# Antibody mutations at the surface of ribosomal protein uL24

The antibody Fv covered two helices and the neighbouring strands and loops of large ribosomal subunit protein uL24 from Thermococcus kodakarensis, a surface rich in glutamate and lysine. All structures and binding effects described here were predicted by computation, not measured in a laboratory.

Target: MKLDMKQPRKQRKFLYNAPLHLRGKIMSAPLSKELREKYGVRNLPIRVGDKVKVMRGDFKGVEGKVVEVDLRRYRIHVEGVTHKKTDGTEVFYPLHPSNVMIVELNLEDEKREKIIERRAA

Starting Fv: VH: QVQLVQSGAEVKKPGASVKVSCKAFGYTFRRTFVHWVRQAPGQGLEWVGWINPLRGNTRYAQKFQGRVTMTRDTSISTAYMELSRLRSDDTAVYYCAREALFSSGLTDSWGQGTMVTVSS VL: DIQMTQSPSSVSASVGDRVTIACQASQYISNYLNWYQQRPGKAPQLLIYKASNLASGVPSRFSGSGSGTDFTLTINSLQPEDFATYYCQQLQDLPSTFGGGTKLEIK

In silico complex, binder last:
Amino acid sequence: MKLDMKQPRKQRKFLYNAPLHLRGKIMSAPLSKELREKYGVRNLPIRVGDKVKVMRGDFKGVEGKVVEVDLRRYRIHVEGVTHKKTDGTEVFYPLHPSNVMIVELNLEDEKREKIIERRAA
Amino acid sequence: QVQLVQSGAEVKKPGASVKVSCKAFGYTFRRTFVHWVRQAPGQGLEWVGWINPLRGNTRYAQKFQGRVTMTRDTSISTAYMELSRLRSDDTAVYYCAREALFSSGLTDSWGQGTMVTVSS
Amino acid sequence: DIQMTQSPSSVSASVGDRVTIACQASQYISNYLNWYQQRPGKAPQLLIYKASNLASGVPSRFSGSGSGTDFTLTINSLQPEDFATYYCQQLQDLPSTFGGGTKLEIK
């Protein structure tokens, strides 16, 4: 599902009100060229355990595994994408899925494989 | 138990074609990629390409592009590799190998190999 | 294409020895490197994946290390069944390429 609305106020209302199953679809990222060739799909909802590459921002080029998908804030946490607070503790720097690319898929869940199968047809 | 069983040895003349089969047992054939790798006598391993059994799409090493065709029949869990316009330097053992479900490109189970001999 | 250079091409060692085999990539491959064992007349068997992860059923005397371009396979306490040829394989780019092999012979 794409959030391609050109009216920002309507987009914010849609995101605030979206049910959880739809939020999962909104939390999609593009696949690498290799993965697109192998599986025949261009993007997928991000799952914990996927490996992603950060494509924009201060962490551009960093690769890491997704450790959390936060459907309430529309953010993900990625291994190695952290910053230090003033008291020295390290916390995840939350990323928006639009800023990452999936480079390895977690296919332990057969349901995800079936979704890929259906979309690639 | 995962097992890949390949067709028997072949003797061919230069210019001919050969088609090697690879039948899969013990796993869901359509779920994982099948790779083909060859080994000339006394030589190392050389990757030929892969096929996705679900979609039927392929990728070949450029050296073989235009001479190799990989296909499959999911109803009998079998992958095929056909190599045309054979030359004497195509003499090799040809292996099929399945890609592990969790790691792209990781071949964790191999067929027994098929010897293809090309001689005048 | 990424060239993989293995060294040495052969090594003779005794049971109980520690053996180290090197593999060097012509360009950066991160940790996308496998090691295989091939016994005479048999298909290759996976030993190590992603440079350092032991494949299922492989004895703990095998270990892999390295990242980037320089990788090693180490066999601690060599056993008679380890007499074989060992290959590295890069998986960073297609075509996937193998090293030339290292033949391990028992003295």

Antibody residues are prefixed H: (heavy) or L: (light) and numbered sequentially along each chain; target residues have no prefix. Each mutant was made from, and compared with, the parent sequence, meaning the best design so far. Mutations were carried forward only where stated.

## The strand edge and the helical face

L:Tyr32Asn replaced a tyrosine hydrogen-bonded to Lys51. Predicted affinity was about the same. The asparagine made no lasting contact, suggesting that the bond contributed little.

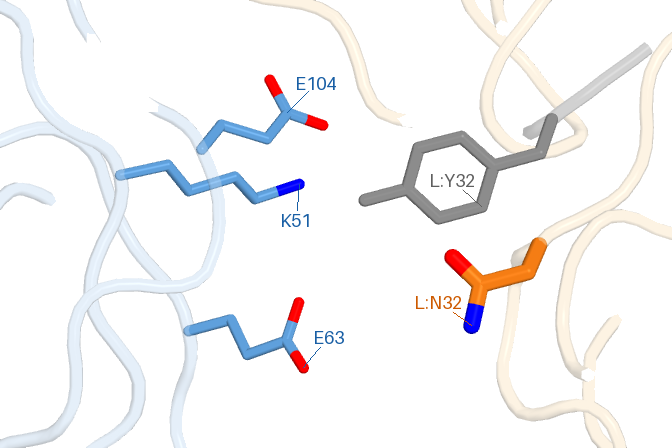
L:Tyr32Asn is shown near Lys51, Glu63 and Glu104, with the old side chain gray, the new one orange and target residues blue. Here and below, any dashes link polar atoms that lie close in one sampled model; the text counts only contacts that most of the models share.

H:Arg31Trp and H:Phe102Tyr altered an arginine salt-bridged to Glu113 and a ring resting on Leu107 and Glu108. Computed binding went down. The mutant could not be placed reliably, possibly because tryptophan cannot pair with the acidic helix as arginine did.

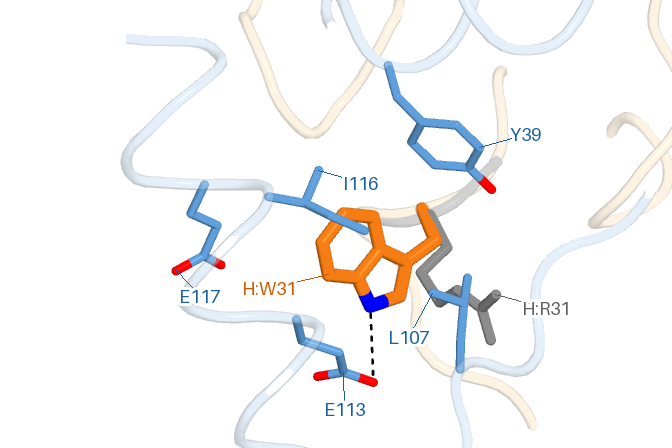
H:Arg31Trp is shown near Tyr39, Glu113 and Glu117, with the old binder laid onto the new pose.

H:Arg30Tyr, H:Phe33Gln, H:Arg55Phe and H:Leu101Glu changed, respectively, a salt bridge to Glu117, packing against Lys38 and Tyr39, packing against Tyr39 and Ala120, and a glancing contact with Leu107. The set was computed to be unfavorable. No dependable binding mode emerged; removing two arginines and adding a glutamate probably suited the acidic surface poorly.

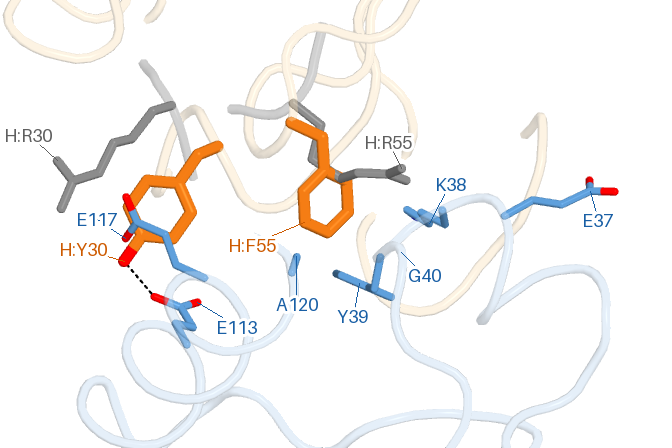
H:Arg55Phe and H:Arg30Tyr appear with Tyr39, Glu113, Glu117 and Ala120.

H:Leu101Trp and H:Phe102Lys replaced the CDR-H3 leucine grazing Leu107 and the ring against Leu107 and Glu108. Predicted affinity rose sharply, and this mutant became the parent sequence. The tryptophan lay against Tyr39, Glu113, Ile116 and Glu117, while the lysine only brushed Leu107, Glu108 and Glu113. H:Arg31 also gained a salt bridge to Glu117. A large ring spanning both helices and a positive charge near glutamates could each have helped, but neither was tested alone.

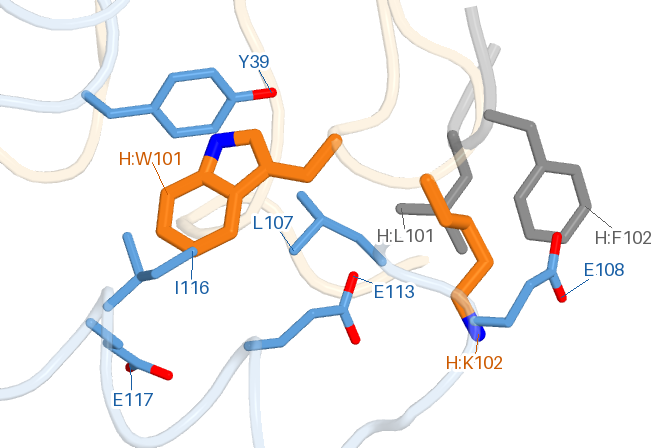
H:Leu101Trp and H:Phe102Lys appear with Tyr39, Leu107, Glu108, Glu113, Ile116 and Glu117.

## CDR-H2 and the Glu37 helix

H:Asn57Lys and L:Gln92Asp changed an asparagine hydrogen-bonded to the Glu37 backbone and a glutamine with no stable target contact. Computed binding went down steeply. The lysine formed a salt bridge with Glu37, but the antibody shifted, breaking the bridges from H:Arg30 to Glu117 and H:Arg31 to Glu110 and bringing H:Arg59 near the like-charged Lys33.

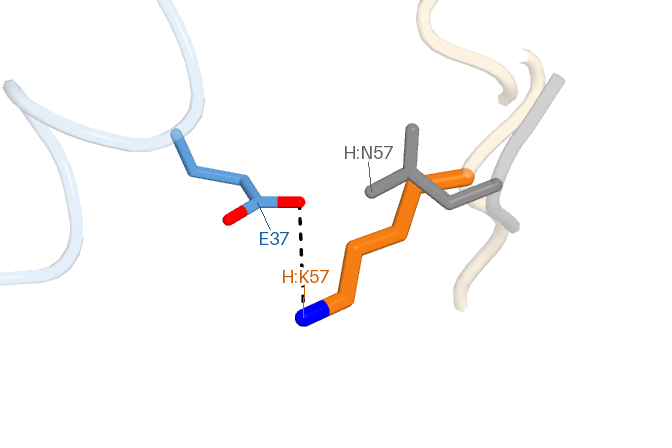
H:Asn57Lys is shown beside Glu37, with the old binder laid onto the new pose.

H:Asn57Lys alone removed the same backbone bond. This mutant was expected to be a weaker binder. The new bridge, the shift and both broken bridges recurred, so the local gain apparently cost more elsewhere. The smaller drop implied that L:Gln92Asp had added harm, though it made no steady contact.

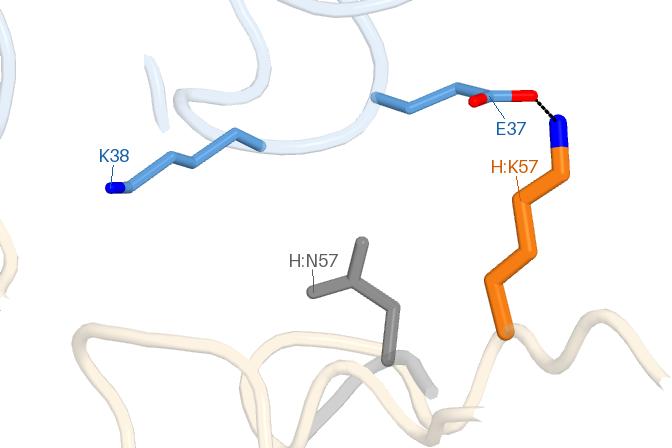
H:Asn57Lys is shown with Glu37 and Lys38.

H:Pro53Asn, H:Asn57Lys, H:Ser104Leu and L:Leu33Val came together. Of the old residues, only H:Asn57, bonded to Glu37, and H:Ser104, grazing Tyr39, reached the target. Predicted affinity fell. H:Leu104 nestled against Leu35, Lys38 and Tyr39, but H:Lys57 hardly met Glu37, H:Phe33 left Tyr39 and H:Arg31 lost its Glu110 bridge. These losses may have outweighed the added packing.

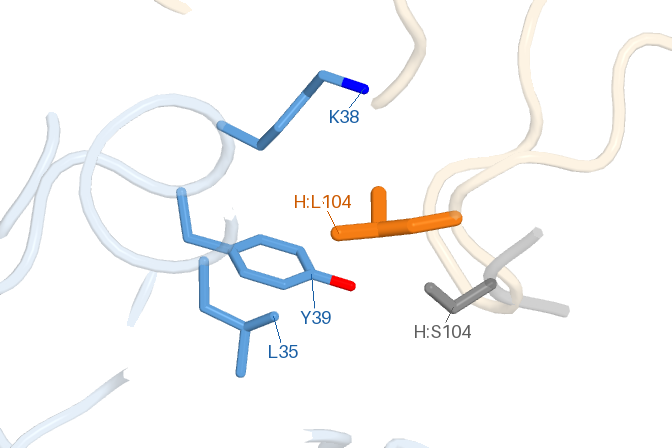
H:Ser104Leu appears with Leu35, Lys38 and Tyr39.

H:Pro53Asn and L:Ala55Tyr changed two residues lacking steady target contacts. The pair was computed to be unfavorable. Neither replacement engaged the target, and H:Trp101 traded packing on Glu113 for a backbone hydrogen bond to Tyr39. The contacts offered no clear explanation, though losing proline might have loosened CDR-H2.

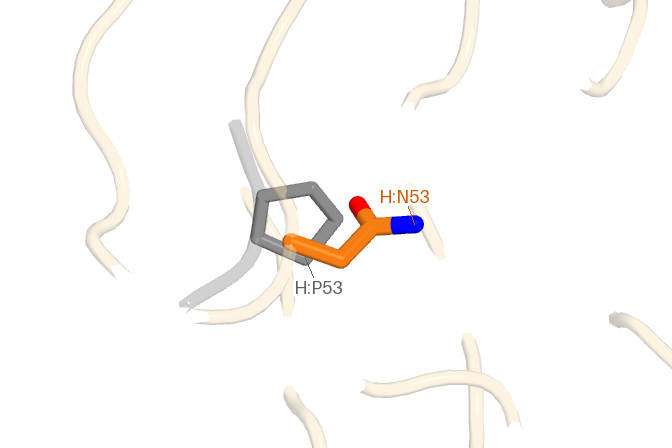
H:Pro53Asn is shown with no target residue close enough to draw.

## CDR-H1 and the surrounding loops

H:Arg30Lys and L:Asn31Glu replaced an arginine packed against and salt-bridged to Glu117 and an asparagine without a regular partner. Computed binding held roughly level. The lysine only skimmed Glu117, while the glutamate paired with Lys51 but sat near the like-charged Glu104. Gains and losses may have cancelled.

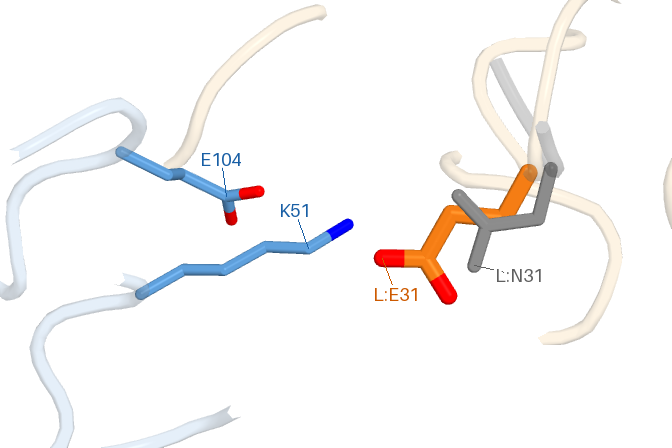
L:Asn31Glu appears with Lys51 and Glu104.

H:Arg30Thr, H:Phe33Leu, H:Arg55Asp and H:Ser104Leu altered, respectively, the Glu117 bridge, the ring on Lys38 and Tyr39, contacts with Gly40 and Ala120, and a light touch on Tyr39. Predicted affinity fell sharply. The complex had no trustworthy arrangement, plausibly because the mutations again made the antibody more negative opposite an acidic helix.

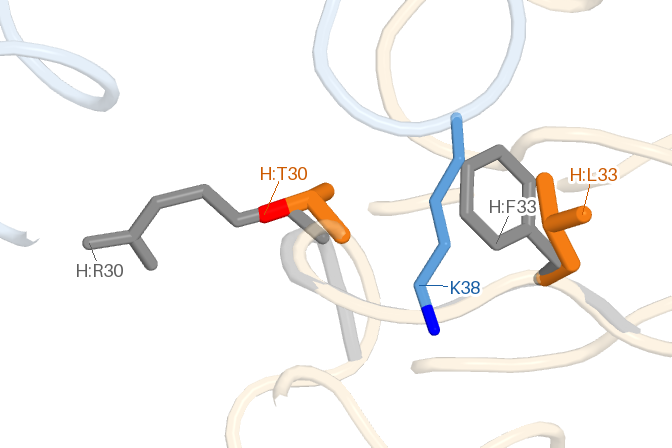
H:Phe33Leu and H:Arg30Thr are shown with Lys38, with the old binder laid onto the new pose.

H:Arg30Thr and H:Phe33Leu were next combined with H:Asn57Lys and L:Ala55Tyr, changing partners of Glu117, Lys38, Tyr39 and Glu37, plus a noncontacting alanine. Computed binding went down. H:Thr30 and H:Lys57 scarcely reached Glu117 and Glu37, and H:Leu33 kept Lys38 but lost Tyr39. Thinner contact with both helices was a likely cause.

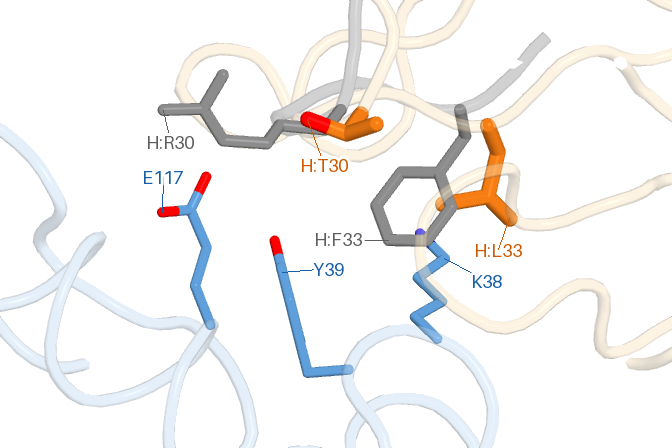
H:Phe33Leu and H:Arg30Thr appear with Lys38, Tyr39 and Glu117.

H:Thr32Ala, H:Asn57Lys, H:Ser103Asn and L:Ser30Asn followed. H:Asn57 had bonded to the Glu37 backbone and L:Ser30 had grazed Lys51; the others had no steady partners. Predicted affinity rose slightly, and all four entered the parent sequence. L:Asn30 hydrogen-bonded to Glu63, H:Arg55 to the Glu117 backbone, and the H:Trp101 backbone to Tyr39. These bonds may have compensated for H:Lys57, which barely reached Glu37 and had been computed to be unfavorable alone.

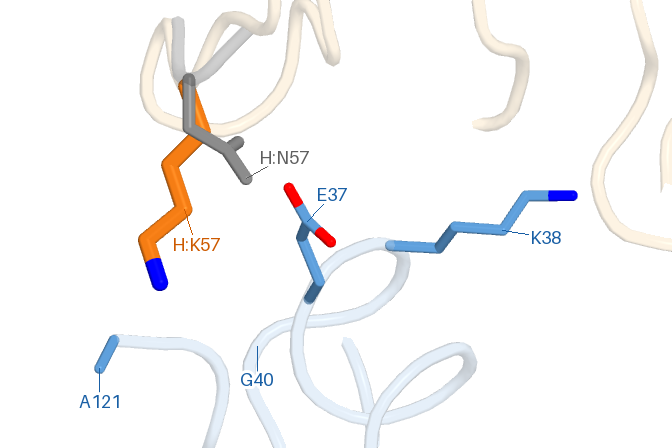
H:Asn57Lys appears with Glu37, Lys38, Gly40 and Ala121.

## The heavy chain at the target's C-terminus and Lys38

H:Trp50Arg, H:Leu54Arg, H:Arg55Ala and H:Lys57Trp changed, respectively, packing on Lys38, packing on Glu117, bonds to the Glu117 and Ala120 backbones, and a faint Glu37 contact. The mutant was expected to be a much weaker binder. Its position on the target was uncertain, so no single mutation could be blamed.

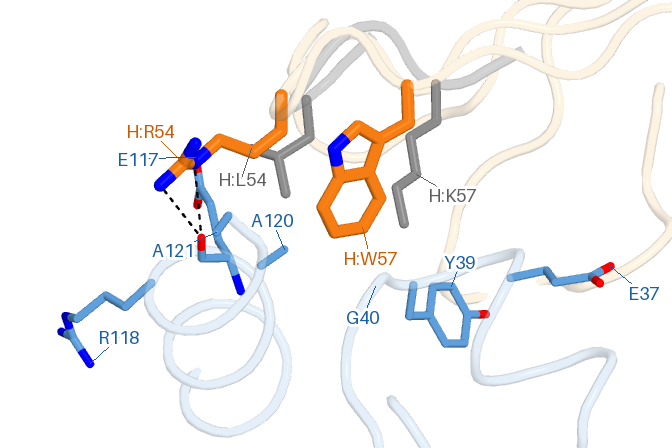
H:Lys57Trp and H:Leu54Arg appear with Glu37, Tyr39, Glu117, Arg118 and Ala120.

H:Arg55Thr removed the arginine that bonded to those backbones and leaned on Ala121. Predicted affinity hardly moved. Threonine rested against Ala120, and H:Lys102 gained hydrogen bonds to the Leu107 and Glu108 backbones. The long arginine seemed dispensable in this parent.

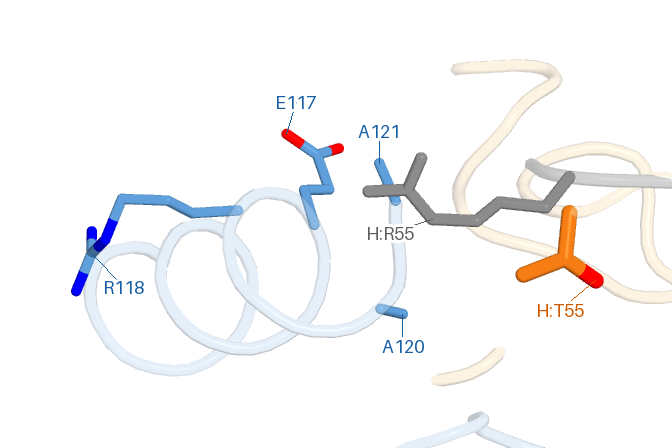
H:Arg55Thr is shown with Glu117, Arg118, Ala120 and Ala121.

H:Phe33Leu with H:Arg55Thr replaced both that arginine and the ring against Lys38 and Tyr39. The pair was computed to be about neutral. Leucine retained Lys38, threonine brushed Gly40, and H:Leu54 picked up Ala120. A smaller hydrophobic residue at H:33 apparently sufficed here.

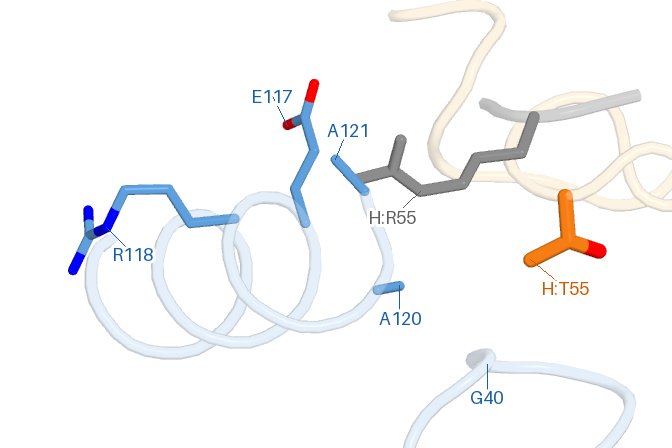
H:Arg55Thr is shown with Gly40, Glu117, Arg118, Ala120 and Ala121.

H:Leu106Glu changed a CDR-H3 residue with no persistent target contact. Computed binding went up slightly, and the mutant became the parent sequence. The glutamate made no steady contact either, but L:Asp93 no longer sat near the like-charged Glu34, suggesting indirect relief of repulsion.

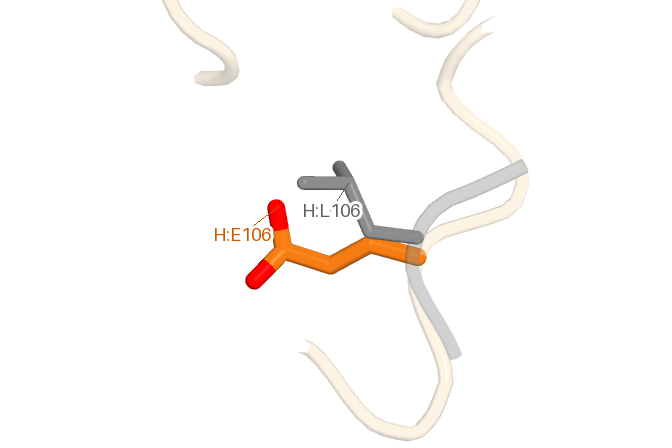
H:Leu106Glu is shown with no target residue near enough to draw.

H:Trp50Arg alone replaced the ring lying against Lys38. Predicted affinity was essentially unchanged. The arginine formed a salt bridge with Glu37 but approached the positive Lys38, so attraction and repulsion probably balanced.

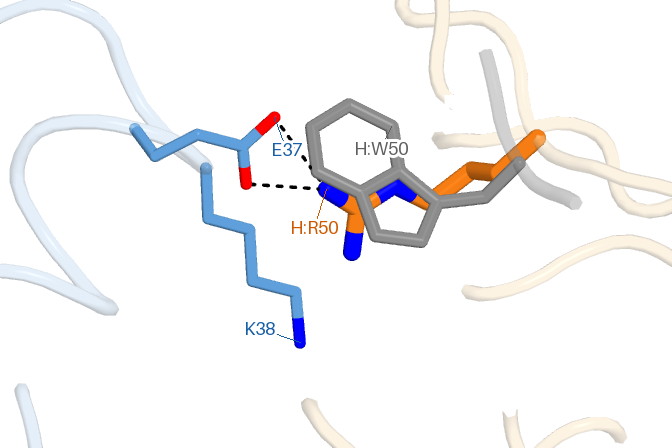
H:Trp50Arg appears with Glu37 and Lys38.

## The whole interface

The best design carried H:Thr32Ala, H:Asn57Lys, H:Leu101Trp, H:Phe102Lys, H:Ser103Asn, H:Leu106Glu and L:Ser30Asn. Its interface was modelled with confidence, and it was expected to be a much stronger binder than the starting Fv.

Final Fv: VH: QVQLVQSGAEVKKPGASVKVSCKAFGYTFRRAFVHWVRQAPGQGLEWVGWINPLRGKTRYAQKFQGRVTMTRDTSISTAYMELSRLRSDDTAVYYCAREAWKNSGETDSWGQGTMVTVSS VL: DIQMTQSPSSVSASVGDRVTIACQASQYINNYLNWYQQRPGKAPQLLIYKASNLASGVPSRFSGSGSGTDFTLTINSLQPEDFATYYCQQLQDLPSTFGGGTKLEIK

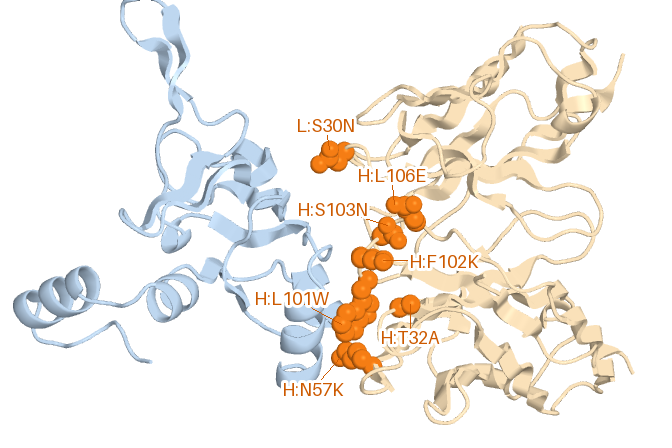
The final complex is shown with the target pale blue, the binder pale orange and side chains that differ from the start as orange spheres.

The predictions favored a large aromatic residue at H:101, spanning Tyr39 and the Glu113 to Glu117 stretch, together with lysine at H:102. Around that pair, the best design matched the target's charges: H:Arg30 and H:Arg31 faced the helix bearing Glu110, Glu113 and Glu117, H:Arg59 paired with Glu37, H:Glu99 with Lys38, and L:Lys50 with Glu104. The last three were never varied. Hydrophobic side chains at H:33 and H:50 covered Lys38, although leucine at H:33 and arginine at H:50 could be tolerated, as could smaller polar residues at H:55 and L:32.

The predictions disfavored combinations that stripped positive charge from H:30 or H:31, replaced H:Pro53, or rebuilt much of CDR-H2 at once. Lysine at H:57 was acceptable in only one combination, and a new salt bridge to Glu37 appeared a poor trade when it cost those on the other helix.